The target was a DUF7768 domain-containing protein from Bacillota. Its binding site was a largely helical surface with an adjoining strand, where aromatic and aliphatic side chains lay among charged ones.

Target sequence: MLITNAKYLKKIVKENSRIYVCSPLSAHTKGGIQLNMLSARDKCNYLNGMFKDTNVKVWASHSYLPMFLDDNVLSERELAIKFGMELLSISDILYVFGDKISSGMKNEIMYAISNNIPIVYESNVKHKLFKFLKEE

The starting design, a 71-residue minibinder: SEFERLAAQVDEALLEKRLKIEAEIRASDYSEEEKERLIEKLRQAAMAIIGRMYVFVPGPNGLEARRRYAQ

The structures and binding effects described here, however plausible, were computed and never measured.

The binder laid its second and third helices across the target's W59, Y64, F68, L79 and F83, with salt bridges to E76, K82 and E86 alongside. Each round was judged against the reference, the best design up to that point.

Round 1 tried L42Y, at a third-helix leucine that packed against the target's L79 and F83. As a result, predicted affinity fell sharply. The tyrosine reached the same pair, but binder L14 and I49 lost some hydrophobic contacts, suggesting that the larger ring disturbed the surrounding fit.

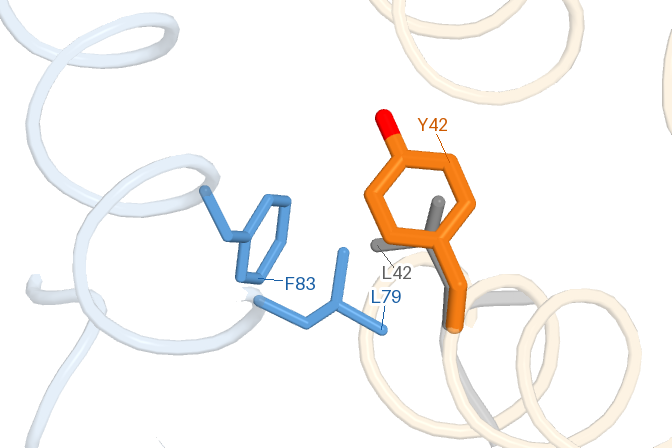
L42Y beside target L79 and F83, with the old side chain gray, the new one orange and target residues blue. Only one of the repeated predictions is pictured each time, with dashes for its possible hydrogen bonds; the discussion ignores those that don't recur across predictions.

Round 2 combined I21V+I49S. I21 had rested on the target's K82, F83 and E86, and I49 on W59, Y64 and F83. For this variant, binding was expected to be weaker than the reference's. Both smaller side chains let go of F83, and the serine also lost W59. Poorer coverage of these aromatics was the likely cost, though neither mutation could be blamed alone.

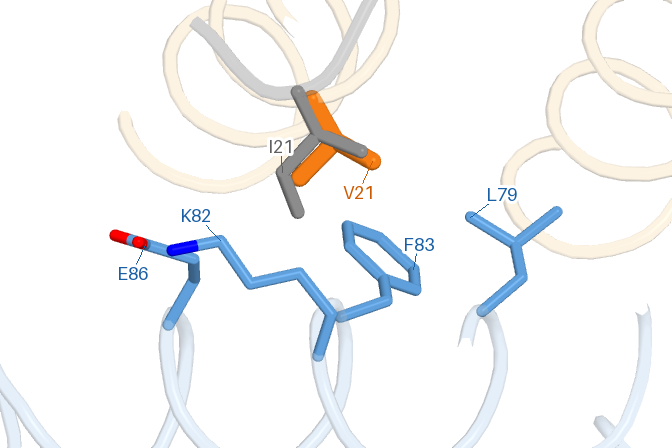
I21V with target L79, K82, F83 and E86.

In round 3, K20L+L42M replaced a lysine paired with the target's E86 and the leucine against L79 and F83. Following these mutations, the modelled binder bound more weakly. Methionine kept both partners, but L20 found no steady contact. The missing salt bridge, the more flexible side chain at 42, or both could have been responsible.

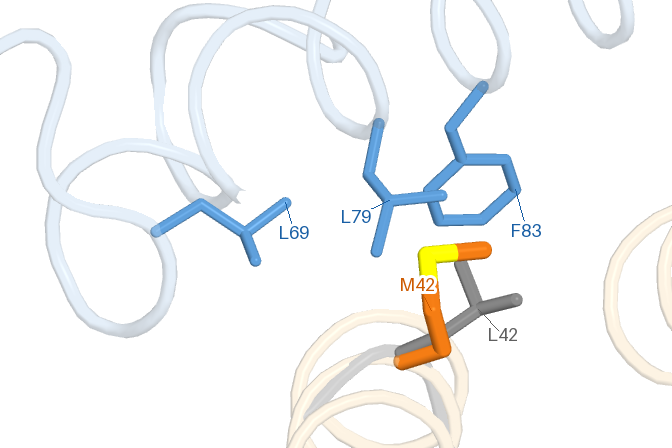
L42M with target L69, L79 and F83.

Round 4 introduced E24K+L38G. E24 had formed a salt bridge with the target's K82, while L38 lay against S75 and L79. Given this pair, the model expected greatly diminished binding, and it could not place the binder reliably. Plausibly the new lysine repelled K82, while glycine removed packing and loosened the helix.

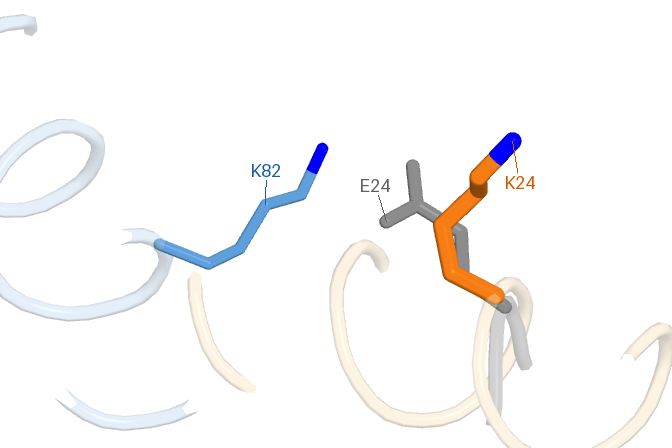
E24K near target K82, with the variant laid onto the earlier design's pose.

Round 5 tested K41R. This binder lysine hydrogen-bonded to the backbone of the target's F68, lay along L69 and E76, and formed a salt bridge with E76. Against the reference, K41R was predicted to leave binding about unchanged, and it was not kept. Arginine preserved the hydrogen bond, salt bridge and L69 contact, so either long, positive side chain apparently served.

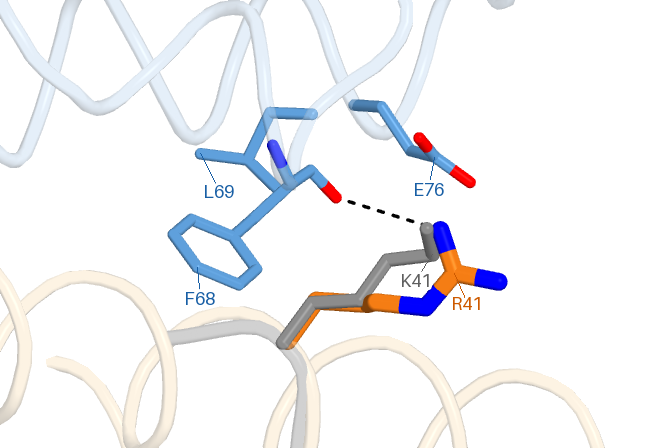
K41R with target F68, L69 and E76.

Round 6 paired L38I+K41N, altering the leucine on the target's S75 and L79 and the lysine that linked F68, L69 and E76. As a result, computed affinity dropped steeply, and no dependable binding arrangement emerged. Asparagine was probably too short and lacked the charge to replace lysine, although the branched isoleucine may also have fitted poorly.

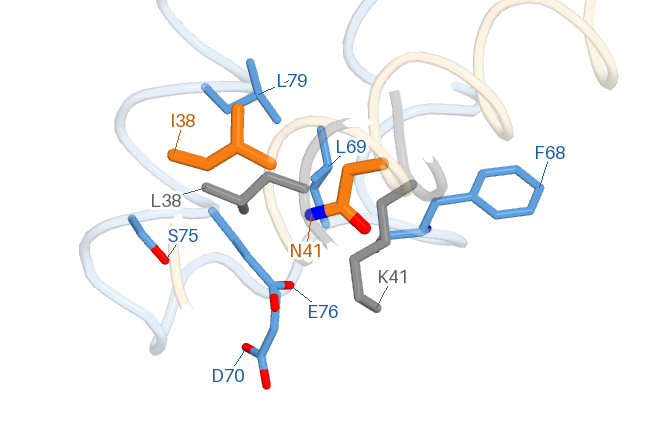
L38I+K41N near target F68, L69, S75, E76 and L79, with the variant laid onto the earlier design's pose.

Round 7 brought L42E+Y54W. L42 sat on the target's L79 and F83, and Y54, on a binder strand, leaned against K57. For this variant, expected binding was far weaker than the reference's. The docking was too uncertain to read contacts from. A carboxylate in a hydrophobic patch seemed the likelier problem, but the tryptophan could not be cleared.

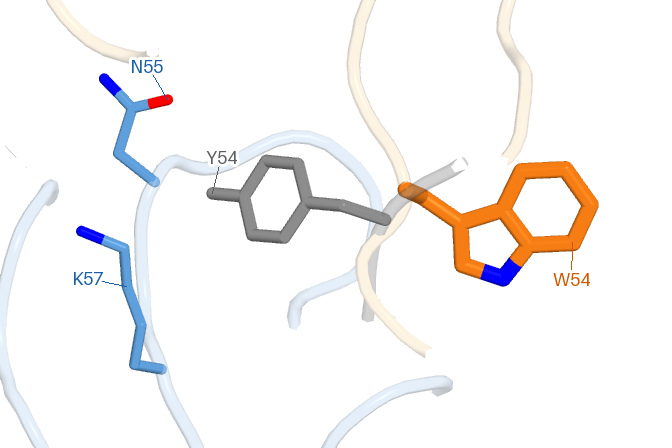
Y54W near target N55 and K57, with the variant laid onto the earlier design's pose.

Round 8 made the mutation R52Q, where the binder's arginine hydrogen-bonded to the target's N45 and Y64 and packed on the Y64 ring. Following R52Q, the binder was predicted to bind more strongly, and this became the reference. Glutamine kept the N45 bond and ring packing, and traded the hydrogen bond to Y64 for one to the backbone of target R41. A shorter, neutral amide may have suited this polar spot better, particularly with a target arginine nearby.

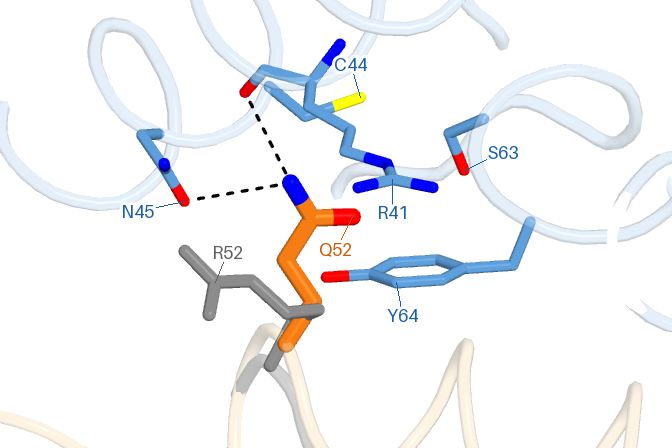
R52Q with target R41, C44, N45, S63 and Y64.

Round 9 added A7V+R18A, in the binder's first and second helices, where neither residue touched the target steadily. Given these mutations, the model expected improved binding, and both were carried forward with R52Q. The new residues made no steady contact either, and the small shifts elsewhere did not explain the gain. An effect on the binder's own fold was possible.

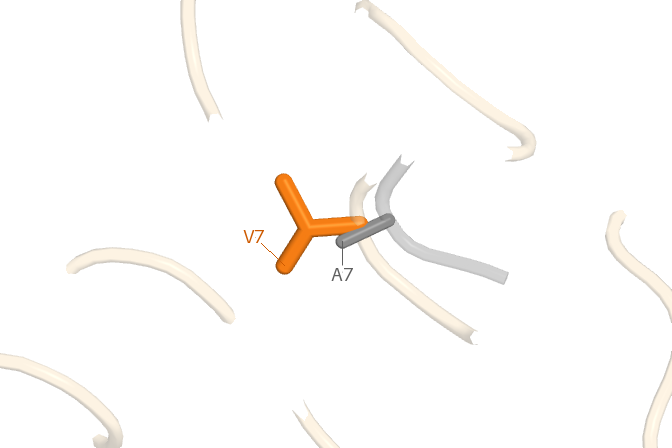
A7V, with no target residue close enough to be drawn.

Round 10 examined E34Q, at a glutamate hydrogen-bonded to the target's S75. Against the new reference, predicted binding was much the same, so the glutamate stayed. Glutamine made no lasting contact, which implied that this hydrogen bond contributed little.

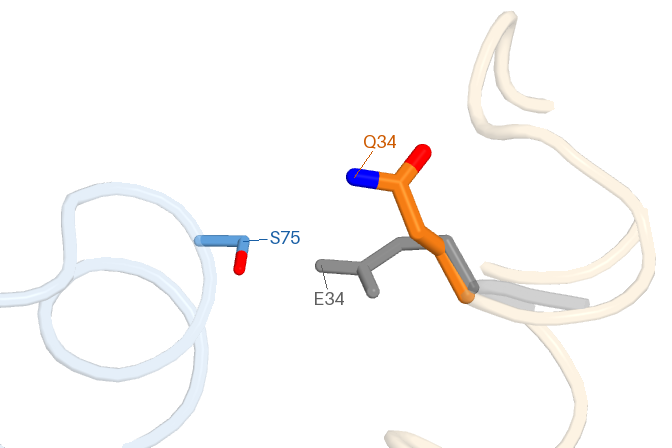
E34Q near target S75.

In round 11, E34H+Y54T changed that same partner of the target's S75, along with a tyrosine that now only grazed N55 and K57. Modelled affinity held as a result, and the reference stood. Histidine bonded to S75, while threonine had no stable partner. Both positions looked peripheral.

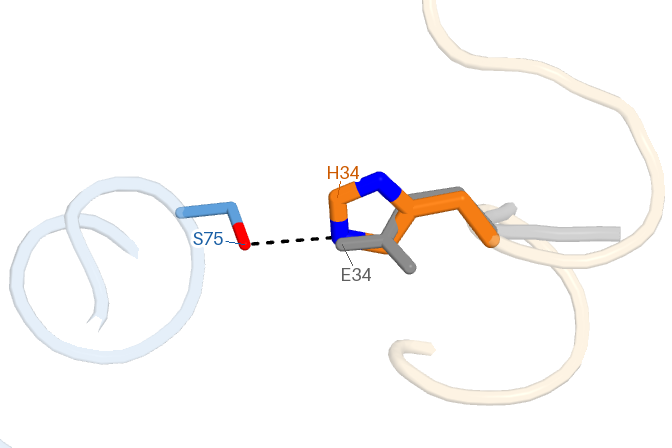
E34H near target S75.

Round 12 tried Q44L, where the binder's glutamine lay against the target's F68. For the Q44L variant, expected binding was on par with the reference's, and it was not adopted. Leucine met the same ring, so extra hydrophobicity here seemed to buy nothing.

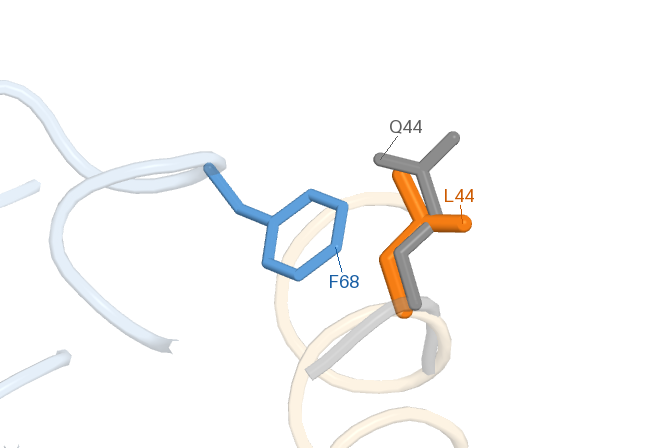
Q44L beside target F68.

Round 13 combined I21D+L38I. I21 covered the target's K82, F83 and E86, and L38 touched S75 and L79. Following these mutations, the binder was predicted to bind more weakly. Aspartate gave up the packing and put a negative charge near E86, whose salt bridge with binder K17 disappeared. I38 retained only L79. Repulsion and lost packing probably both mattered, though the mutations were not separated.

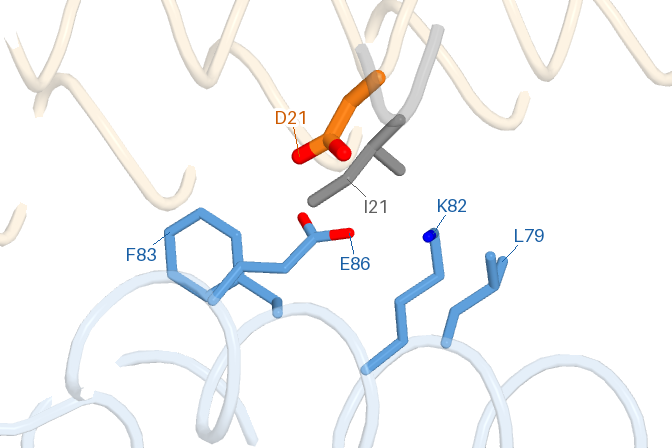
I21D with target L79, K82, F83 and E86.

Round 14 introduced V10W+L14I. V10 made a backbone hydrogen bond to the target's K57, and L14 packed against W59. Given the two mutations, the model expected much poorer binding. Yet tryptophan kept the backbone bond and added packing on K57 and W59, while isoleucine touched W59 and L87. These contacts did not account for the loss, a reminder that touching more need not mean fitting better.

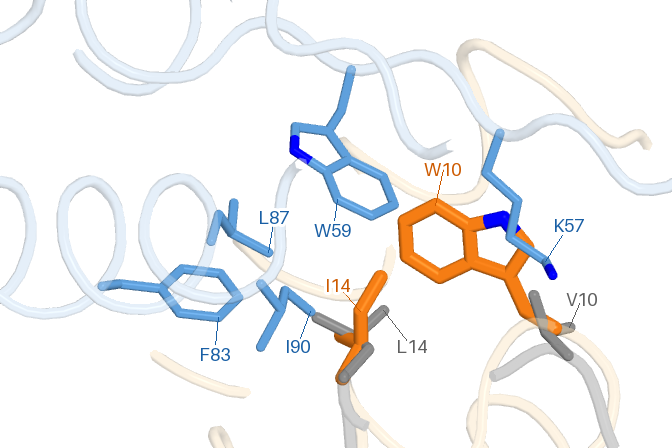
V10W+L14I with target K57, W59, F83, L87 and I90.

Round 15 tested E34R, reversing the charge of the residue bonded to the target's S75. Against the reference, E34R was predicted to leave binding essentially unaltered, and it was not retained. Arginine also bonded to S75, supporting the view that charge mattered little here.

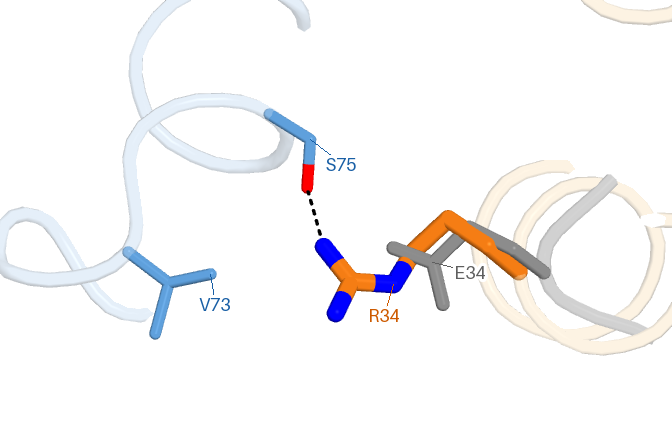
E34R near target V73 and S75.

Round 16 paired A13I+K41Y. A13 sat against the target's I90, while K41 bonded to the F68 backbone and packed along L69 and E76. As a result, predicted affinity decreased greatly. I13 had no steady contact, and Y41 lost the lysine's partners, merely brushing M67. Losing the lysine plausibly hurt, as in round 6, but bulk at position 13 may have contributed.

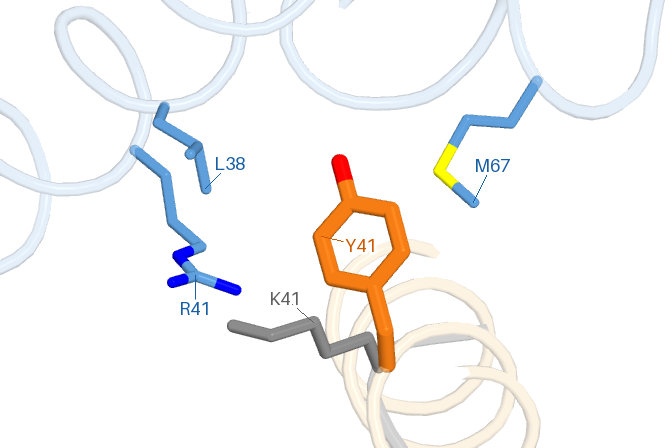
K41Y near target L38, R41 and M67, with the old binder laid onto the new pose.

The best design overall was the round 9 reference, A7V+R18A+R52Q, predicted to bind better than the start through a confidently modelled interface.

Its sequence: SEFERLVAQVDEALLEKALKIEAEIRASDYSEEEKERLIEKLRQAAMAIIGQMYVFVPGPNGLEARRRYAQ

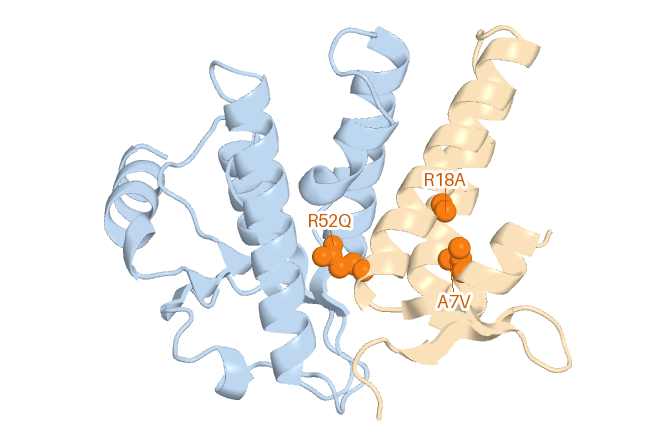
The final complex, target pale blue and binder pale orange, with side chains that differ from the start as orange spheres.

The predictions favored a binder that covered the target's W59, L79 and F83 with aliphatic side chains: leucine at 14, 38 and 42 and isoleucine at 21 and 49. Of these positions, only 42 was changed alone, and it rejected tyrosine. Around that core, they favored lysine or arginine at binder position 41, facing the target's F68 backbone and E76, and the retention of binder K17, K20 and E24 opposite E86 and K82. Glutamine was preferred to arginine at 52, against the target's Y64, and V7 with A18 helped as a pair for unclear reasons. Positions 34 and 44 tolerated the changes tried. The things to avoid, judged mostly from paired mutations, were shrinking or charging the hydrophobic core, facing K82 or E86 with a like charge, losing the long positive side chain at 41, and adding bulk at 10 or 13.